Designing an antibody Fv against a bacterial glycosyl transferase family protein

The target was a bacterial glycosyl transferase family protein, possibly a single domain of it: MNIEKKDYLVSIIMPCFNSEKYISEAIESVLKQTYSNFELIIIDDNSTDSTLKIINSFRDNRITIISFDENQGAGVARNKGIEVANGRFIAFLDSDDLWSKNKLEAQIKFMLDNNYHLTYSYYQCFDKKWN

The starting Fv: VH: EVQLVESGGGLIQPGGSLRLSCAASGLDFRALYMSWVRQAPGKGLEWVSVILNNGNTYYADSVKGRFTISRDNSKNTLYLQMNSLRAEDTAVYYCARLLFFSASWGQGTLVTVSS VL: DIQMTQSPSSLSASVGDRVTITCQASQDISIFLNWYQQKPGKAPKLLIYDASTLQTGVPSRFSGSGSGTDFTFTISSLQPEDIATYYCQQDDSHSHTFGQGTRLEIK

Here is the predicted structure of the unmutated complex.
């Protein structure tokens, strides 16, 4: 199947906790994807630093923000993201990870070529100079 | 738990208009992919319309130009405005959240279009 | 809109029988085909999504297969509670069209 001819929604779930150092670049790596039909669901696990302020500074209507009133851990945050997801595909990106520009495009093509339903993706690391 | 409750059905003459409402609870309606599906008495399910999380809308060919799907996020309510109604629009109308891996349906509201 | 053609439109079988329903799409829809069960007076219930994946809580006697344009739904050993109308539905496009339905009865 040719991915350029299909418009499948991807739900990208980003759990975060006290990620003020990394969250901006993680979000930007998502917004710069060559595959643009996504929703970014950010689950703030009750951060106490500037994380939530930084998240709220982004002006992209594809971003949904859910903030917990107590820290519950990454697993609970991921499950909340899945619960509210609208996408055909679910992808995961930790708030301290980055994606290459073509990550979604390549991953979607792989799943469609192999008839996969749901996949977990953590990231392709930047080369070592980024983290 | 997701709960969807339709209202606004009734008897209307051909050419008339009717607006259906779907009240949602247990959902953040602003982010929701939502659908209308209808079922004529004794007949099968027919997809009618969808509104995406981004606000884009799509319609079955049989209702294009006559029906309008919309939502009011402040009221967690989905609407279907039905104009120029015809006898063949007679059906139970369901509000539904038809995800690719799960589905939630309301109880339906009956619309009867008859002289 | 993508047209979905189910076969047969109705069928009658005995408890324990293997039941097969087919669905054909008017264009390639990959694996994006769902199967619903509807009992009289009730809202439809999702049984199978993405052609072959069972929804949580659905008995293993239900199965689905296919890709592209031709899809198959199977009940391996029919039970009395499986009396219902079954629908295929594509969600490859935003126009979530249904097949016309297959009414299943017990002999």
């Amino acid at each position: 199947m040719n991915i350029e001819k299909k418009d499948y929604l991807v739900s990208i779930i980003m759990p975060c906790f006290n990620s003020e150092k990394y969250i901006s670049e993680a979000i930007e790596s998502v917004l710069k994807q060559t595959y643009s039909n996504f929703e970014l669901i950010i689950i703030d696990d009750n951060s106490t630093d500037s994380t939530l302020k930084i998240i709220n500074s982004f002006r992209d209507n594809r971003i949904t923000i859910i903030s917990f009133d107590e820290n519950q851990g990454a697993g609970v945050a991921r499950n909340k993201g899945i619960e509210v997801a609208n996408g055909r595909f679910i992808a995961f990106l930790d708030s301290d990870d980055l994606w290459s520009k073509n990550k979604l495009e390549a991953q979607i093509k792989f799943m469609l070529d192999n008839n996969y339903h749901l996949t977990y993706s953590y990231y392709q690391c930047f080369d070592k100079k980024w983290n | 738990e997701v709960q969807l409750v339709e209202s606004g059905g009734g008897l209307i003459q051909p050419g008339g208009s009717l607006r259906l409402s779907c009240a949602a609870s247990g959902l953040d309606f602003r982010a929701l992919y939502m659908s209308w599906v209808r079922q004529a008495p004794g007949k099968g399910l027919e997809w009618v319309s969808v509104i995406l999380n981004n606000g884009n809308t799509y319609y079955a060919d049989s209702v294009k130009g006559r029906f309008t799907i919309s939502r009011d996020n402040s009221k967690n309510t989905l609407y279907l405005q039905m104009n120029s109604l015809r006898a063949e629009d007679t059906a139970v109308y369901y509000c539904a959240r038809l995800l690719f891996f799960s589905a939630s349906w309301g109880q339906g509201t009956l619309v009867t279009v008859s002289s | 809109d993508i047209q979905m053609t189910q076969s047969p439109s109705s069928l009658s079988a005995s408890v324990g029988d293997r039941v097969t329903i087919t669905c054909q799409a008017s264009q390639d829809i990959s694996i994006f085909l769902n199967w619903y069960q509807q009992k009289p007076g009730k809202a439809p219930k999702l049984l199978i999504y993405d052609a072959s994946t069972l929804q949580t809580g659905v008995p293993s006697r239900f199965s689905g297969s296919g890709s592209g344009t031709d899809f198959t739904f199977t009940i391996s050993s029919l039970q009395p509670e499986d009396i219902a109308t079954y629908y295929c539905q594509q969600d490859d496009s935003h126009s979530h069209t249904f097949g016309q339905g297959t009414r299943l009865e017990i002999k």

The site was mostly loops, including K5 to Y8, A85 to R88 and N115 to H117, bordered by helical residues such as K80 and L112 and strand residues such as E39 and T64. Numbering runs sequentially along each chain, not by an antibody scheme. Binder residues are marked heavy or light, and unmarked residues are the target's. All structures and binding effects here were computed, not measured.

Each candidate was built from the best design so far, called the reference, and compared with it.

1. The predicted effect of N to K at heavy position 53, with D to T at light position 50, was much weaker binding. In the reference, heavy N53 hydrogen-bonded to E39, while light D50 formed a salt bridge with R88 and lay against H117. The candidate could not be placed reliably. Losing the charge facing R88 may have hurt, but the swaps were not separated.

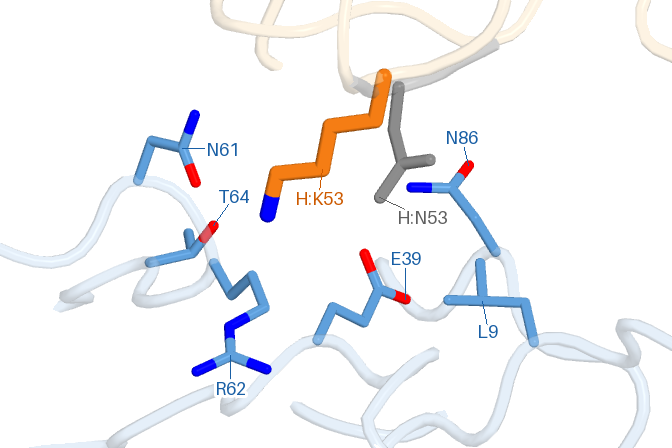
N to K at heavy position 53, overlaid on the earlier pose near E39 and T64, with the old side chain gray, the new orange and target residues blue. Each close-up shows one of several predicted models, with close polar atoms joined by dashes; only those that persist from model to model count as bonds in the text.

2. For F to E at heavy position 101, with S to T at light position 30, the predicted outcome was a large loss of engagement. Heavy F101 in CDR-H3 had only grazed I82, A85 and G87, and light S30 had no stable partner. No dependable pose emerged. Those sparse contacts explained little, though placing a carboxylate in a partly buried spot could be costly.

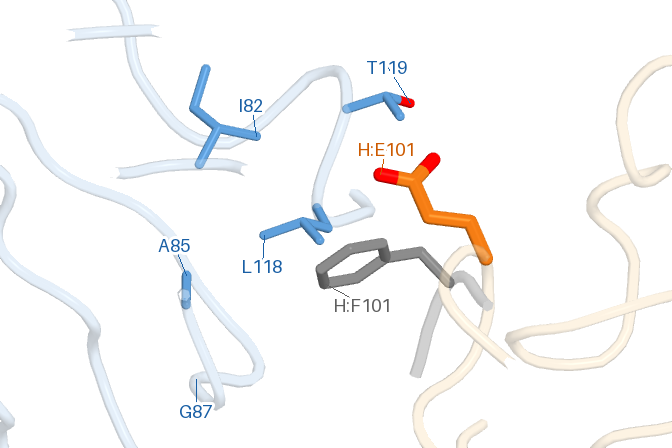
F to E at heavy position 101, near I82, A85 and G87.

3. With S to T at light position 30 and F to L at light position 32, the binder was predicted to be looser than the reference. Light F32 in CDR-L1 had packed against Y8, R88 and L112. The new arrangement was uncertain, but leucine lacks the flat face that suits tyrosine and arginine neighbours, which may have contributed.

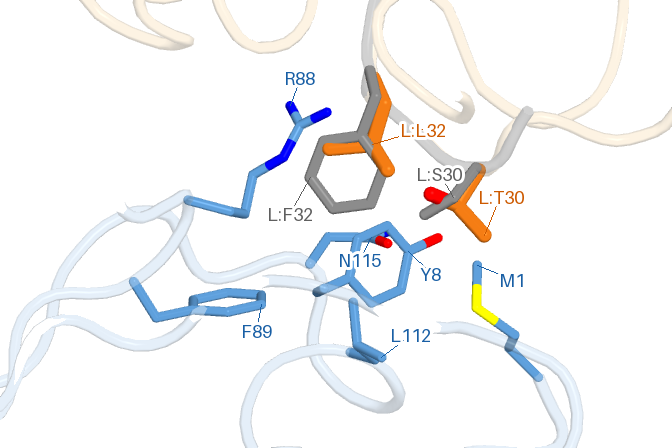
S to T at light position 30 and F to L at light position 32, overlaid on the earlier pose near Y8, R88 and L112.

4. The candidate with F to Y at both heavy position 100 and light position 32 was expected to lose much affinity. Both original rings touched R88, and heavy F100 also covered G87. No trustworthy complex was obtained. An added hydroxyl may have lacked room or a partner at either position.

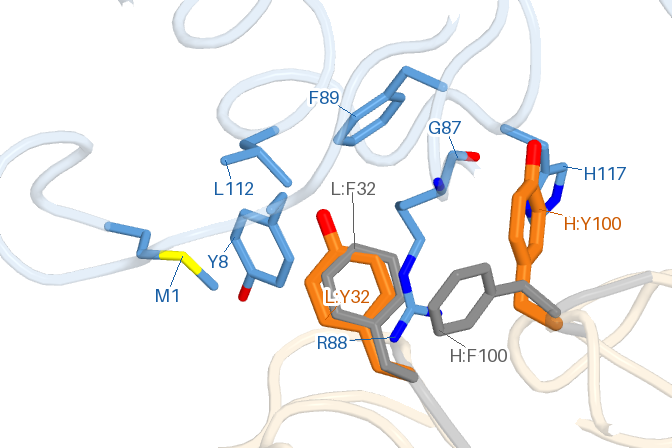
F to Y at heavy position 100 and light position 32, overlaid on the earlier pose near Y8, G87 and R88.

5. What S to Y at light position 30 and T to S at light position 53 did to predicted binding was improve it. Light Y30 reached L112, where serine had made no lasting contact, while light S53 gave up threonine's hydrogen bond to H117. Elsewhere, heavy D28 gained packing on I66 and a salt bridge with K80, though it approached the like-charged E83, and light D92 lost its bond to Y8. The new packing and charge pairing plausibly outweighed the costs. Both swaps entered the reference.

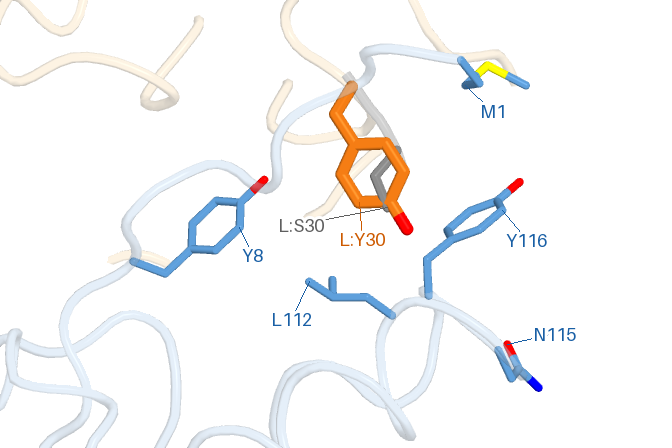
S to Y at light position 30, near L112 and N115.

6. Modeling suggested that, upon G to N at heavy position 26 and I to Q at light position 31, the binder lost affinity. Heavy position 26 only brushed E83 either way. Light Q31 packed against L118 and hydrogen-bonded to its backbone, whereas isoleucine had no steady partner in this reference. However, the pose shifted: light D92 regained Y8, but heavy D28 left V84 and heavy R30 lost its bond to the I65 backbone. A local gain seemed to have been paid for across the interface.

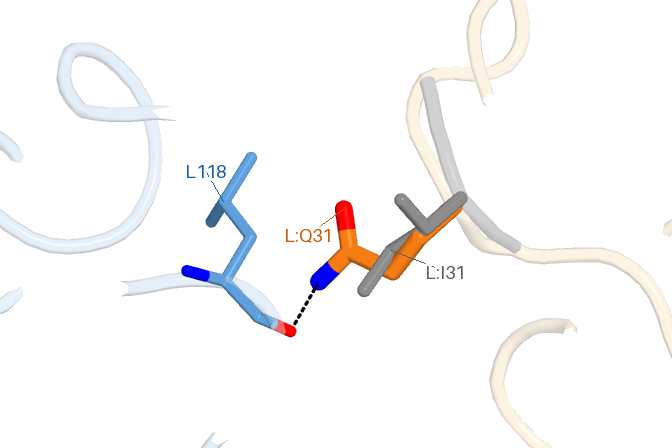
I to Q at light position 31 beside L118, with the old binder overlaid on the new pose.

7. The computed effect of F to Y at light position 32, alone, was much weaker binding. The phenylalanine had rested against Y8 and R88, and the tyrosine candidate found no convincing placement. A single hydroxyl was thus enough to cause the drop, perhaps through crowding or burial without a hydrogen-bond partner.

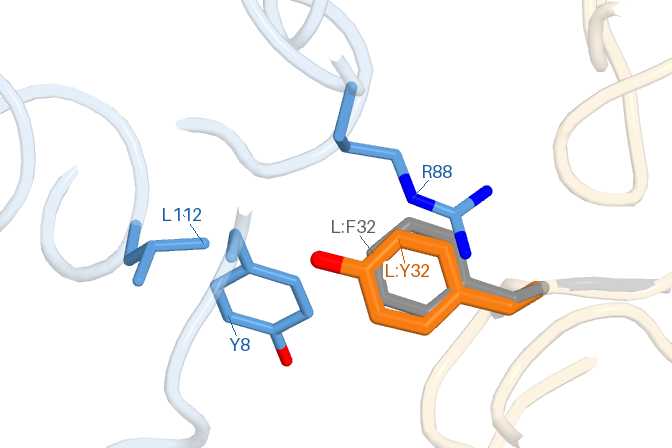
F to Y at light position 32, overlaid on the earlier pose near Y8, R88 and L112.

8. For F to Q at heavy position 100, the computed outcome was essentially no change in engagement. Glutamine only skimmed G87 and R88, where the ring had packed, and light Y30 lost contact with L112. The ring therefore appeared dispensable here. The swap was not kept.

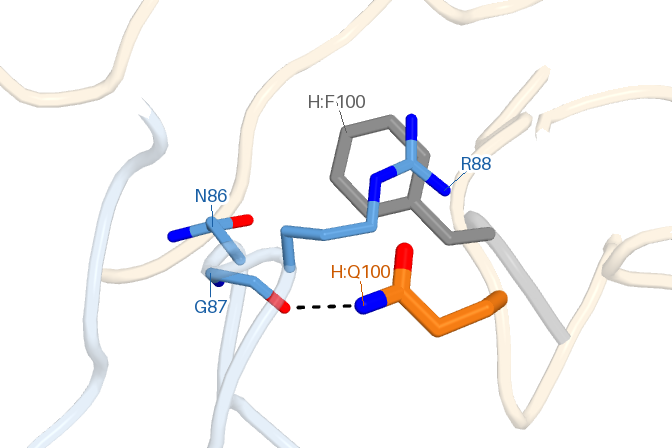
F to Q at heavy position 100, near N86, G87 and R88.

9. With Y to N at heavy position 33, the binder was predicted to be tighter than the reference. This CDR-H1 residue kept its backbone hydrogen bond and packing with N86 but released L9. Heavy L27 now met E83 and heavy N54 met N61. Heavy D28 moved away from both E83 and V84, and heavy R97 lost its bond to N86. The smaller side chain may have let the loops settle with less charge repulsion. This candidate became the reference.

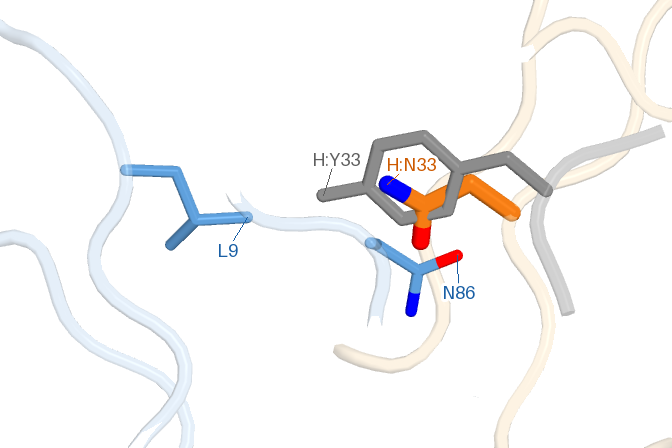
Y to N at heavy position 33, near L9 and N86.

10. The candidate with L to F at heavy position 99 and Y to W at light position 30 was predicted to lose much affinity. Heavy F99 pressed against A85 and N86, which leucine had hardly reached. Light W30 kept M1 and added L112 and N115, but lost the packing and hydrogen bond that tyrosine now made with H117. Heavy L27, heavy N54 and light D28 also lost contacts with E83, N61 and K6, respectively. Either larger ring might have disturbed the fit.

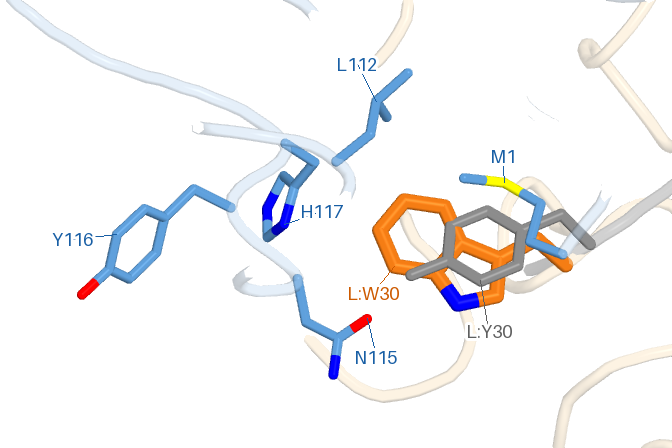
Y to W at light position 30, near M1, L112, N115 and H117.

11. What I to N at light position 31 and D to F at light position 92 did to modeled binding was reduce it sharply. Light I31 had leaned on H117, and light D92 in CDR-L3 had packed and formed a salt bridge with K6. The candidate's pose was unresolved. Phenylalanine cannot pair with lysine as a carboxylate does, a plausible cost, though either swap could have mattered.

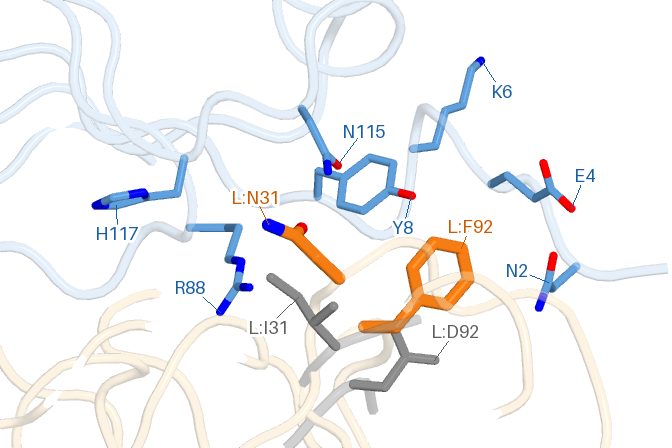
I to N at light position 31 and D to F at light position 92, near K6, Y8 and H117.

12. Modeling suggested that, upon N to G at heavy position 53, the binder lost a great deal of affinity. Without a side chain, this CDR-H2 position dropped its hydrogen bond to E39 and merely grazed N86. The pose shifted, breaking heavy-chain contacts with I65, I66 and K80, while others formed with N86, L112 and H117. The link to E39 probably helped orient the heavy chain, although glycine's flexibility could also have mattered.

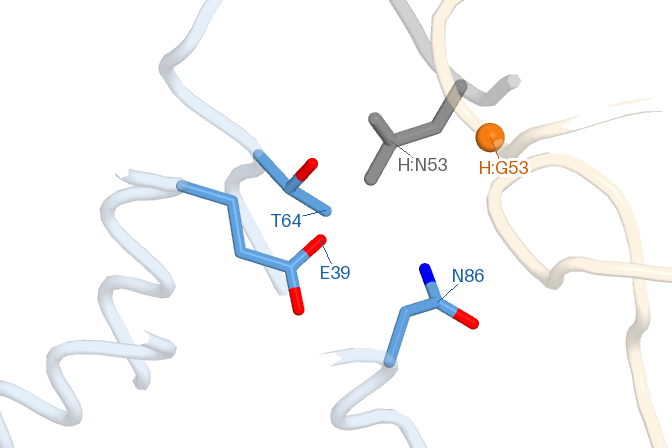
N to G at heavy position 53, near E39, T64 and N86.

13. The expected effect of A to I at heavy position 31, with D to Y at light position 92, was much weaker binding. Heavy A31 had sat against V84 with a backbone hydrogen bond to N86, and light D92 had paired with K6. With no reliable pose to inspect, crowding by isoleucine and loss of the salt bridge both remained possible causes.

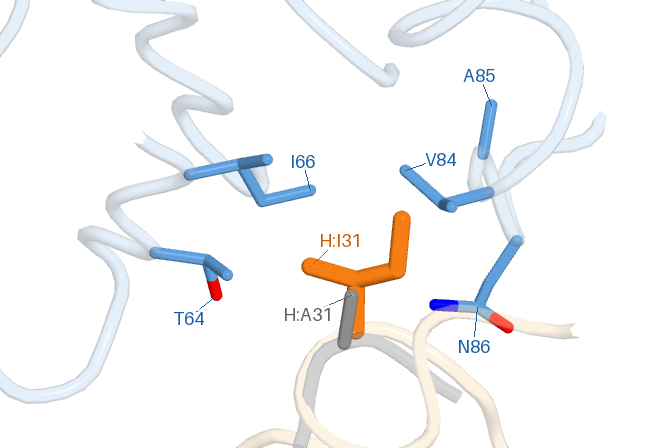
A to I at heavy position 31, overlaid on the earlier pose near V84 and N86.

14. For A to L at heavy position 31, with F to Y at light position 32, the predicted outcome was a large loss of engagement. The alanine had contacted V84 and N86, and the phenylalanine Y8 and R88, but their replacements could not be placed with confidence. Since the light-chain swap had been damaging alone, this said little about leucine.

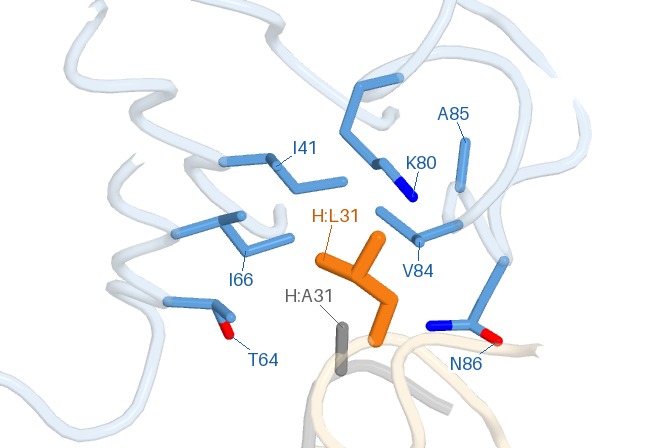
A to L at heavy position 31, overlaid on the earlier pose near I66, V84 and N86.

15. With N to K at heavy position 53 and S to P at light position 95, the binder was predicted to be tighter than the reference. Heavy K53 replaced asparagine's hydrogen bond to E39 with a salt bridge and packing, and also hydrogen-bonded to T64. Light position 95 had no lasting contact before or after. As the pose shifted, heavy F100 reached D7, light Y30 traded M1 for L112 and N115, and heavy N54 left N61. Charge pairing was a plausible cause, though proline may have helped shape CDR-L3. The same lysine had appeared in candidate 1, suggesting that the accompanying swap or the background explained that loss. Both swaps were kept.

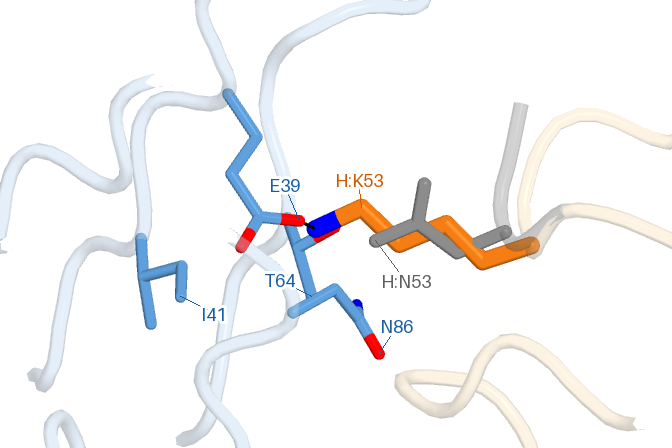
N to K at heavy position 53, near E39, I41 and T64.

Candidate 15 was the best overall: VH: EVQLVESGGGLIQPGGSLRLSCAASGLDFRALNMSWVRQAPGKGLEWVSVILKNGNTYYADSVKGRFTISRDNSKNTLYLQMNSLRAEDTAVYYCARLLFFSASWGQGTLVTVSS VL: DIQMTQSPSSLSASVGDRVTITCQASQDIYIFLNWYQQKPGKAPKLLIYDASSLQTGVPSRFSGSGSGTDFTFTISSLQPEDIATYYCQQDDSHPHTFGQGTRLEIK

It carried Y to N at heavy position 33, N to K at heavy position 53, S to Y at light position 30, T to S at light position 53 and S to P at light position 95. It was predicted to bind far better than the start, with a confidently modeled interface.

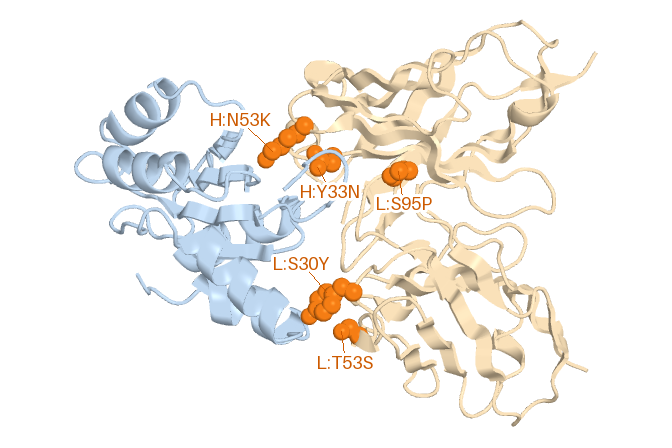
The final complex, with the target pale blue, the binder pale orange and side chains differing from the start as orange spheres.

The predictions favored a binder that gripped the A85 to R88 loop with both chains. Heavy A31 and heavy N33 made backbone hydrogen bonds to N86, heavy R97 bonded to the backbone of E83 and A85, and light D91 and light F32 met R88 with an acid and a plain aromatic ring. Around this core, charges were complementary: heavy K53 faced E39, heavy D28 faced K80 and light D92 faced K6. Light H94 and light H96 added hydrogen bonds to D7. Several of these positions were never varied, so their importance rested on modeled contacts alone.

Single swaps favored asparagine over tyrosine at heavy position 33, phenylalanine over tyrosine at light position 32, and a side chain able to reach E39 at heavy position 53, while heavy position 100 tolerated glutamine. Paired swaps, less decisively, favored lysine at heavy position 53 and tyrosine at light position 30. With the same caution, the predictions argued against extra bulk at heavy positions 31 and 99, an acid at heavy position 101, and removing the acids at light positions 50 and 92.